# Mutations in a minibinder against a Planctomycetaceae protein

The target was a carboxypeptidase regulatory-like domain-containing protein from Planctomycetaceae.

Target sequence: METPEKPADTASVSGKVTLNGSPVTSGQVGLYSVDYGTLIQGDLDKKGEFTIADPVAPGDYQVFFIGTKGMPDKYISETSSDYIVTVKDEANQLTIDIKS

Starting binder sequence: SNSIEIPLSEDEREDLEENWDDLLKRFGLKPDGYYDGKSVRLIPEKNGGKLVIEGYSRRELRRHRQFIEMYLDYLKKEREAQ

In silico complex, binder last:
Amino acid sequence: METPEKPADTASVSGKVTLNGSPVTSGQVGLYSVDYGTLIQGDLDKKGEFTIADPVAPGDYQVFFIGTKGMPDKYISETSSDYIVTVKDEANQLTIDIKS
Amino acid sequence: SNSIEIPLSEDEREDLEENWDDLLKRFGLKPDGYYDGKSVRLIPEKNGGKLVIEGYSRRELRRHRQFIEMYLDYLKKEREAQ
């Protein structure tokens, strides 16, 4: 018997990250799926926006960050992050608002 | 529990040495690289090194390998921007 894998990578994902209302304009945003065991990333641009280059499997993802100054410690690791976004089987424009 | 080894170039080893405390913090490890049966060690070698990750499940090791690839890529971009 073959165990089902995650769904096909059919979604597109982009979004914007703010910290206390200000765009986060450097570093990377990571998305981790506990259900699929997959970890994906996007670079933050000068507007605080990111685009995941490859198609993404729909599902719930924990948000974390690398190289972002002032980010609360709970969001620098996927194991501590409680910020979850849902990727739908469509084009997603995520709004990620972090408060410290 | 399982283990993996990630081979490192000389630049990658140096990047991790310079950011070692940050990496351990992100993995929830104590400054000695250990917590609750889990460990991460940096082993220098002639022209590079290796990162040894032990004590995690297979699923966690896969996640950590992916994270290390992201982390090294980020550090490379930072180094090249200087």

All structures and outcomes here were computed, and no affinity was measured.

## 1. N2P and R26Y

Binder N2 had no steady target contact. R26, in the first helix, hydrogen-bonded to the backbone of target F65 and I76 and packed against I66 and I76. The pair was predicted to be harmless, and the parent sequence was kept. P2 made no steady contact either, while Y26 lay against target S77 and E78 and hydrogen-bonded to the latter, perhaps offsetting the lost bonds.

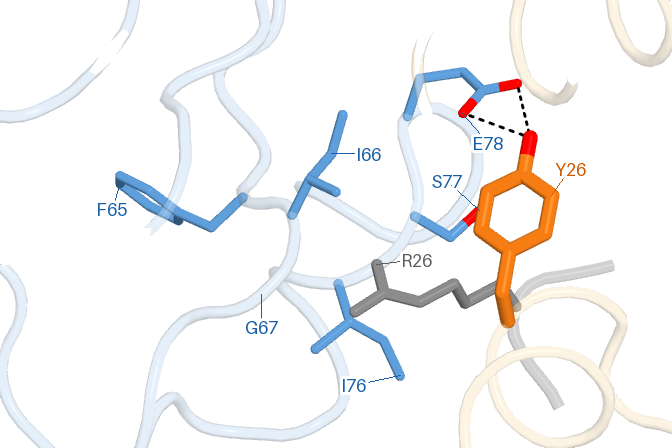
R26Y, with the old side chain gray, the new one orange, and target residues including F65, I76, S77 and E78 blue. Throughout, dashed lines are the polar contacts of just the one model drawn; only those that persist from model to model count as bonds in the text.

## 2. F67H and Y74Q

In the binder's second helix, F67 rested on target F64 and I66, and Y74 on Q28, I66 and G67. Predicted affinity rose sharply, and this mutant became the parent sequence. H67 kept the packing and added a hydrogen bond to target E78, while Q74 hydrogen-bonded to target Q28. Polar partners for these residues may explain the gain, though neither mutation was tested alone.

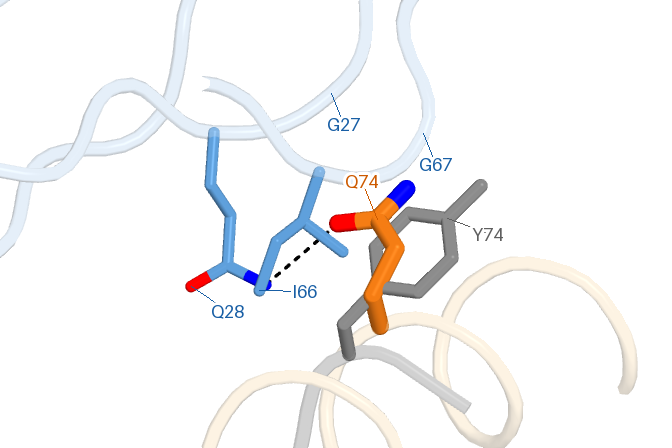
Y74Q beside target G27, Q28, I66 and G67.

## 3. R26K and M70L

Binder R26 bonded to the target backbone, and M70 covered target L39, Q41, F64 and I66. The mutant was predicted to bind far more weakly and could not be placed reliably. Lysine offers fewer hydrogen-bond donors than arginine, and leucine is shorter and branched, so either might have disturbed the fit.

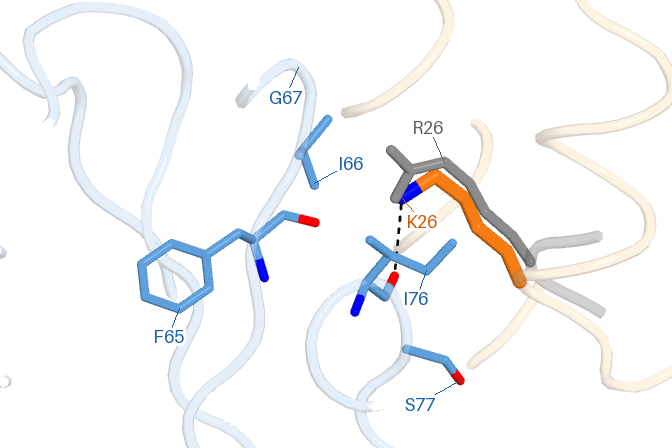
R26K near target F65, I66 and I76.

## 4. R63V

Binder R63, in the second helix, packed against target Y32, E78 and T79 and formed a salt bridge with that glutamate. Valine was expected to reduce affinity. It still touched target Y32 and E78, suggesting that packing could not replace the charge pair and the reach to T79.

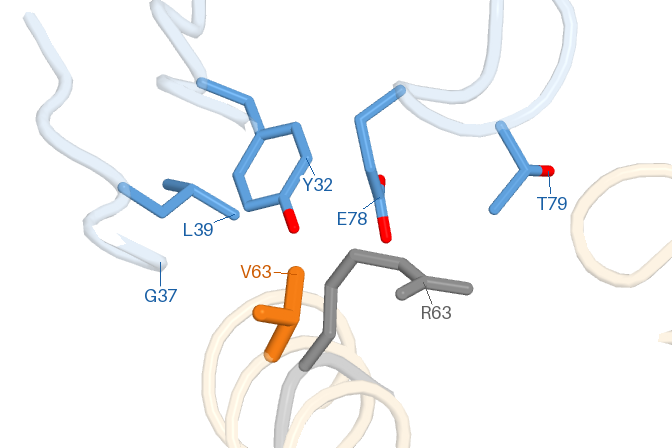
R63V with target Y32, E78 and T79.

## 5. Q66L and Q74A

Binder Q66 lay on target L39, while Q74 touched G27, Q28 and I66 and hydrogen-bonded to Q28. Together the mutations were expected to enhance affinity, and both were carried forward. L66 gave target L39 a hydrophobic partner, and A74 touched only Q28. Binder M70 gained packing on target Q28 and G30, and binder Y71 on I66. Better packing plausibly outweighed the lost hydrogen bonding to Q28.

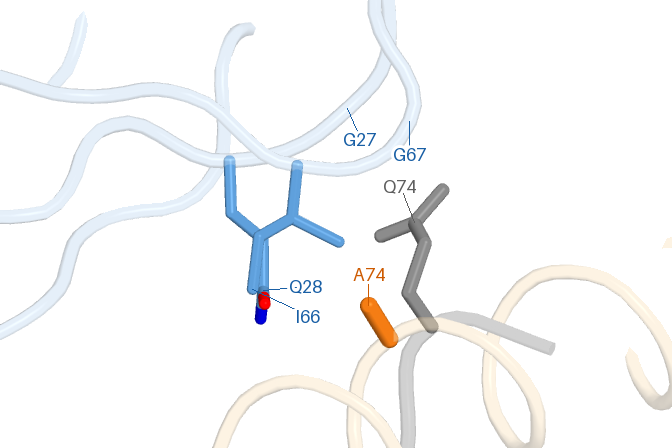
Q74A next to target G27, Q28 and I66.

## 6. R62S and D73T

On the second helix, binder R62 hydrogen-bonded to the backbone of target G37, and binder D73 to target Q28 and Q41. Predicted affinity fell steeply. S62 had no steady contact and T73 only grazed target Q41, so the loss of either residue's bonds could have been responsible.

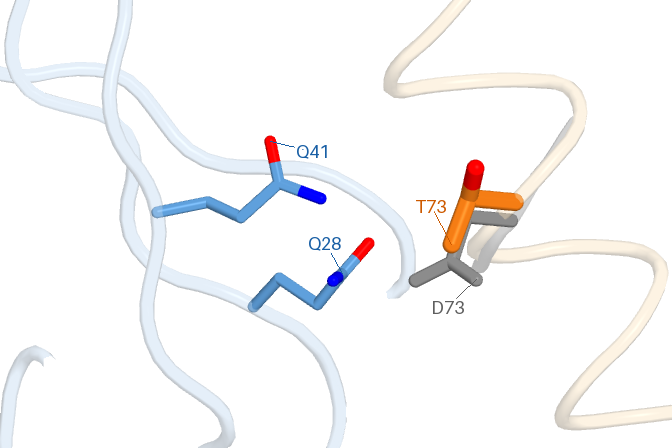
D73T beside target Q28 and Q41.

## 7. H64N

Binder H64, also on the second helix, only brushed target E78. With asparagine the binder was predicted to bind more tightly, and it became the parent sequence. N64 made no steady target contact, so the contacts did not explain the gain.

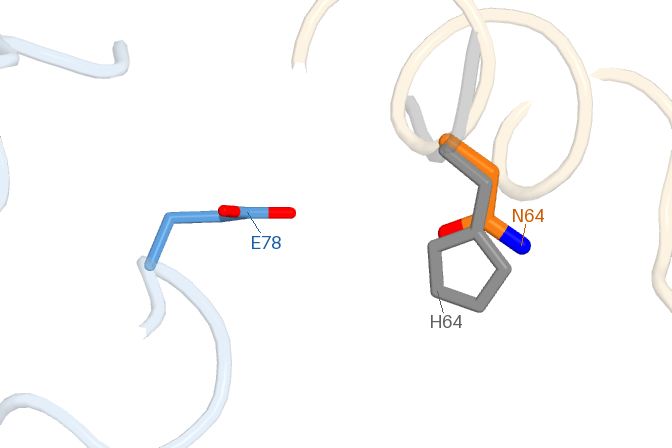
H64N near target E78.

## 8. R63G

Binder R63 still paired with target E78 and lay against Y32 and T79. Glycine was predicted to be very harmful. G63 scarcely reached the target, and new packing by binder R62 and L66 did not compensate. Unlike valine, glycine gave up the packing along with the salt bridge, and it may also have loosened the helix.

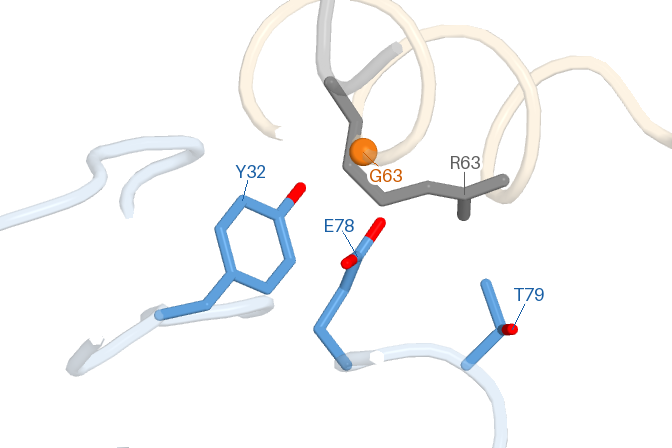
R63G with target Y32, E78 and T79.

## 9. K25H and R26E

Binder K25, in the first helix, formed a salt bridge with target D73 and touched I76, while R26 bonded to the target backbone. The mutations were expected to hurt badly, and no dependable binding mode emerged. They removed positive charge near acidic target residues, and glutamate cannot donate hydrogen bonds to backbone carbonyls, either of which could have mattered.

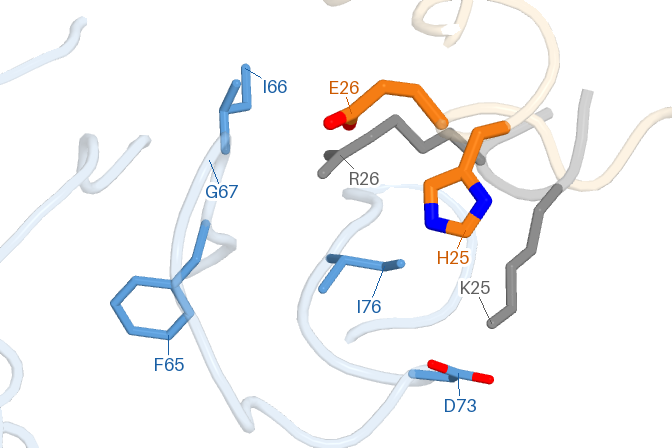
K25H and R26E near target F65, D73 and I76.

## 10. H67Y and E78K

Binder H67 now packed against target F64 and S77 and hydrogen-bonded to target E78. The binder's own E78 only skimmed target G67. This mutant was predicted to bind much more weakly. Y67 added packing on target I66 but traded its bond to the glutamate for one to the I76 backbone, possibly a poor exchange. Binder K78 had no steady contact.

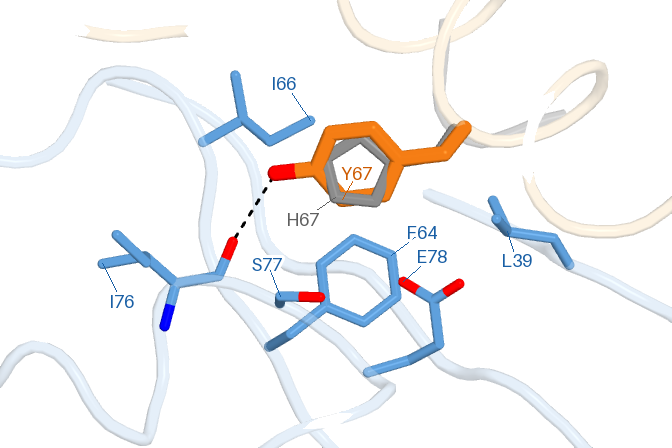
H67Y among target F64, I66, I76, S77 and E78.

## 11. R63L and D73T

Binder R63 held its salt bridge to target E78, whereas binder D73 by now made only marginal contact with target Q28 and Q41. Predicted affinity dropped sharply, and the placement became uncertain. Leucine cannot form that salt bridge, consistent with the valine and glycine results, although D73T may have contributed.

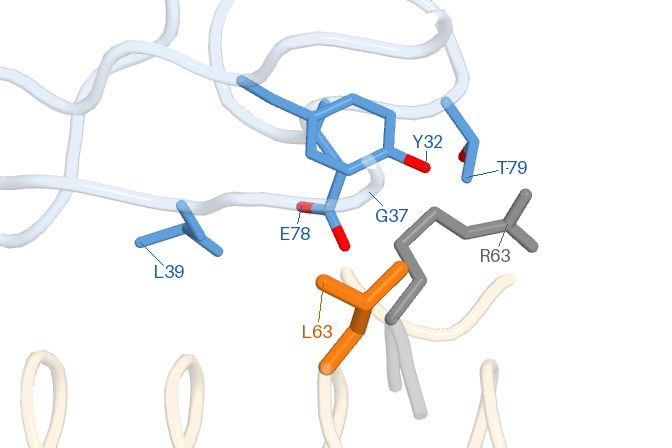
R63L beside target Y32, E78 and T79.

## 12. R26N

Binder R26 reached the backbone of target F65 and I76 and packed on I66 and I76. Asparagine was expected to reduce affinity greatly. Only the bond from this position's own backbone to target S77 survived, and binder H67 and M70 each lost some packing. Asparagine was probably too short to reach either arginine's partners or the alternative contacts that tyrosine had found.

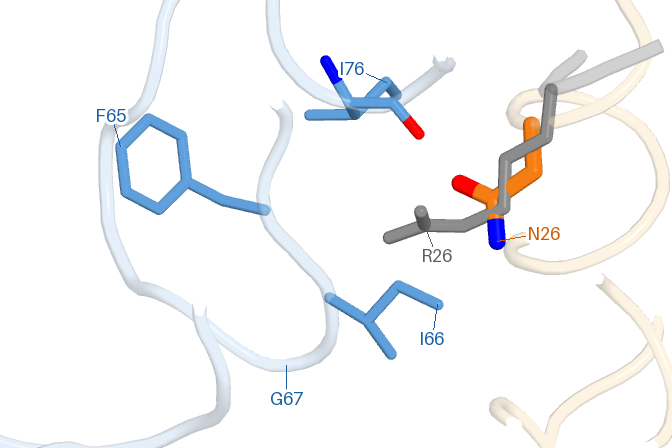
R26N near target F65, I66 and I76.

## 13. R26W and M70Y

Binder R26 lay against target I66 and I76, and M70 spread across target Q28, G30, L39, Q41, F64 and I66. The pair was predicted to be highly harmful, with no trustworthy model of the complex. Rigid rings may have crowded sites that flexible side chains had filled, but the mutations' effects could not be separated.

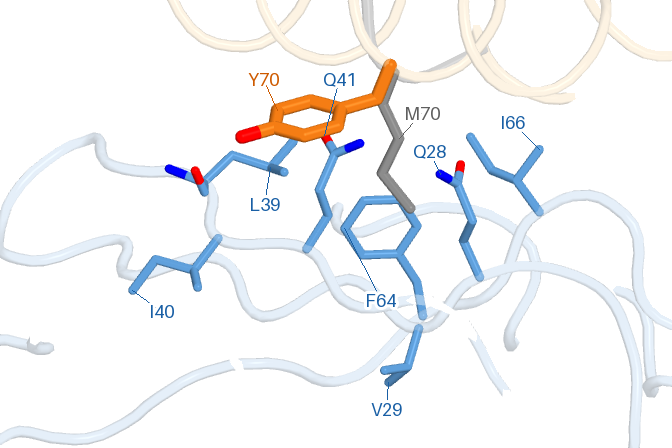
M70Y, with the mutant laid onto the earlier design's pose, beside target Q28, L39, Q41, F64 and I66.

## 14. K25Y and H67L

Binder K25 paired with target D73, and H67 hydrogen-bonded to target E78. Predicted affinity fell a long way, and the binder's position was unresolved. Tyrosine cannot make the salt bridge, nor leucine the hydrogen bond, so either loss might account for the fall.

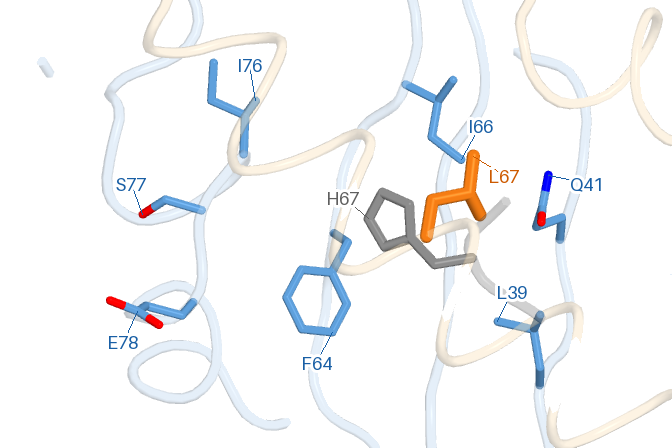
H67L among target F64, S77 and E78.

## 15. R63H and E78R

Binder R63 engaged target Y32, E78 and T79, while binder E78 hardly met target G67. The mutant was expected to bind far more weakly and had no reliable docking position. Histidine, shorter and mostly neutral, was probably a poor partner for the salt bridge, though the charge reversal at binder position 78 could also have mattered.

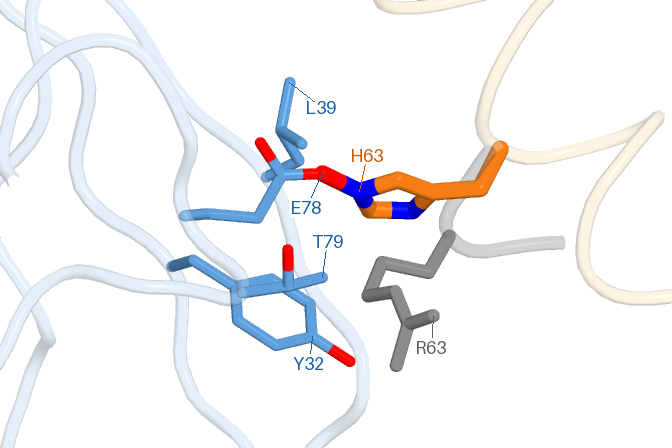
R63H with target Y32, E78 and T79.

## 16. R63K and E78K

The same binder residues were changed, R63 with its salt bridge to target E78, and E78 at the fringe by target G67. These mutations were also expected to hurt severely. Yet K63 kept the salt bridge, packed on target Y32 and hydrogen-bonded to T79, while K78 had no steady contact. The contacts offered little explanation; arginine's broad, flat tip or the binder's negative charge at 78 may have been important.

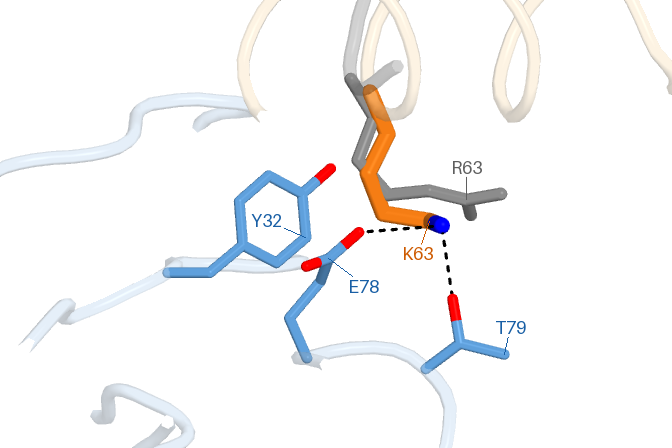
R63K beside target Y32, E78 and T79.

## 17. H67Y

Binder H67, which touched target F64 and S77 and bonded to target E78, was mutated alone. Predicted affinity fell sharply, so E78K had not been needed for a large loss in mutant 10. Y67 again bonded to the target I76 backbone instead of the glutamate, and binder R26 lost its backbone bond to target S77. Like phenylalanine, tyrosine seemed to supply packing without satisfying the target's carboxylate.

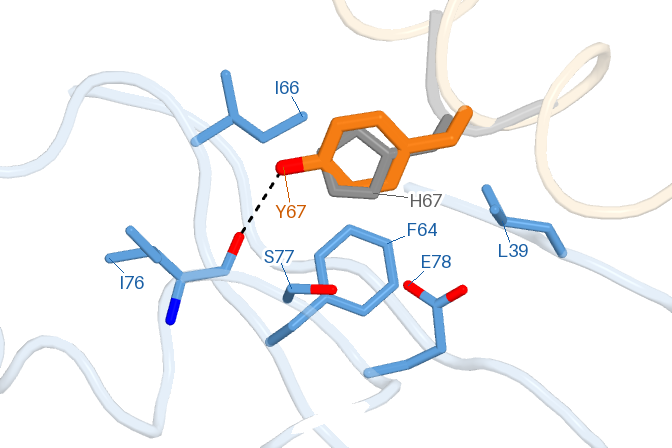
H67Y with target F64, I66, I76, S77 and E78.

## 18. R59F and L66S

On the second helix, binder R59 hydrogen-bonded to the backbone of target V34, and L66 packed against target L39. The mutant was predicted to bind much more weakly. F59 moved onto target Y32 and G37, S66 still touched L39, and binder H67 lost contact with target S77. The missing hydrogen bond and the smaller hydrophobic surface were both plausible causes.

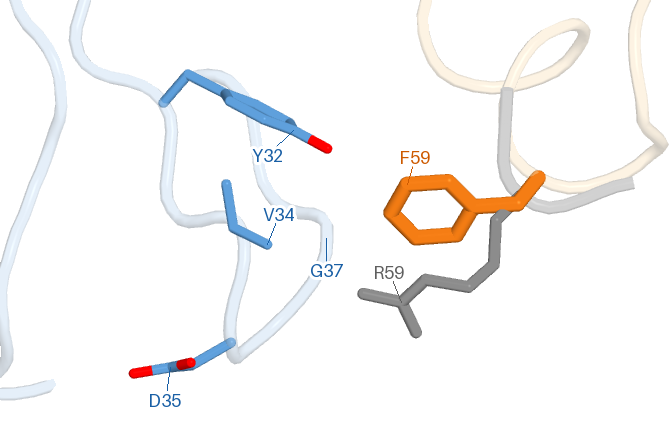
R59F near target Y32, V34 and G37.

## What the target wants from a binder

The best design was mutant 7, carrying H64N, Q66L, F67H and Y74A relative to the start. It had a confidently modelled interface and was predicted to bind far more tightly than the starting binder.

Final binder sequence: SNSIEIPLSEDEREDLEENWDDLLKRFGLKPDGYYDGKSVRLIPEKNGGKLVIEGYSRRELRRNRLHIEMYLDALKKEREAQ

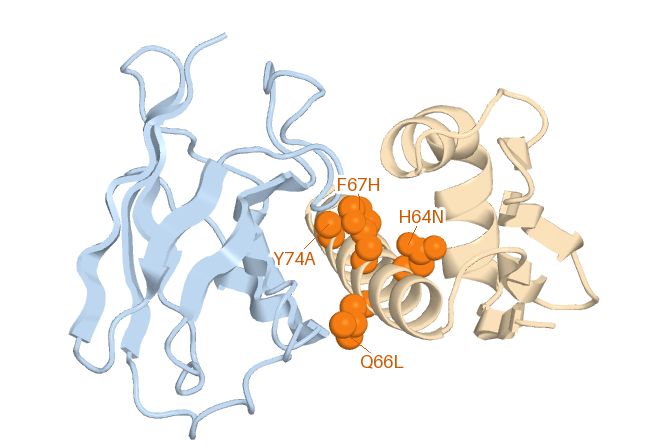
The final complex, with the target pale blue, the binder pale orange and side chains that differ from the start as orange spheres.

The predictions favored hydrophobic packing on the target's strands, bordered by polar side chains with specific partners. Single mutations gave the firmest support to binder R26, reaching the backbone of target F65 and I76, and to R63 and H67, both engaging target E78. They also favored asparagine over histidine at binder position 64, for unclear reasons.

Evidence from paired mutations was consistent with hydrophobic L66 on target L39, flexible M70 over target F64 and I66, a small residue at 74, positive K25 opposite target D73, and long hydrogen-bond donors at 59 and 62. Binder Y71 on target I66 and K77 opposite target D43 were never varied.

The predictions argued against shortening R26, removing the charge at 63, or placing tyrosine at 67. Tyrosine at 26 was tolerated alongside N2P, but only the starting design was tested that way. Every mutant with threonine at binder position 73 or a positive residue at 78 lost predicted affinity, though each also carried another mutation.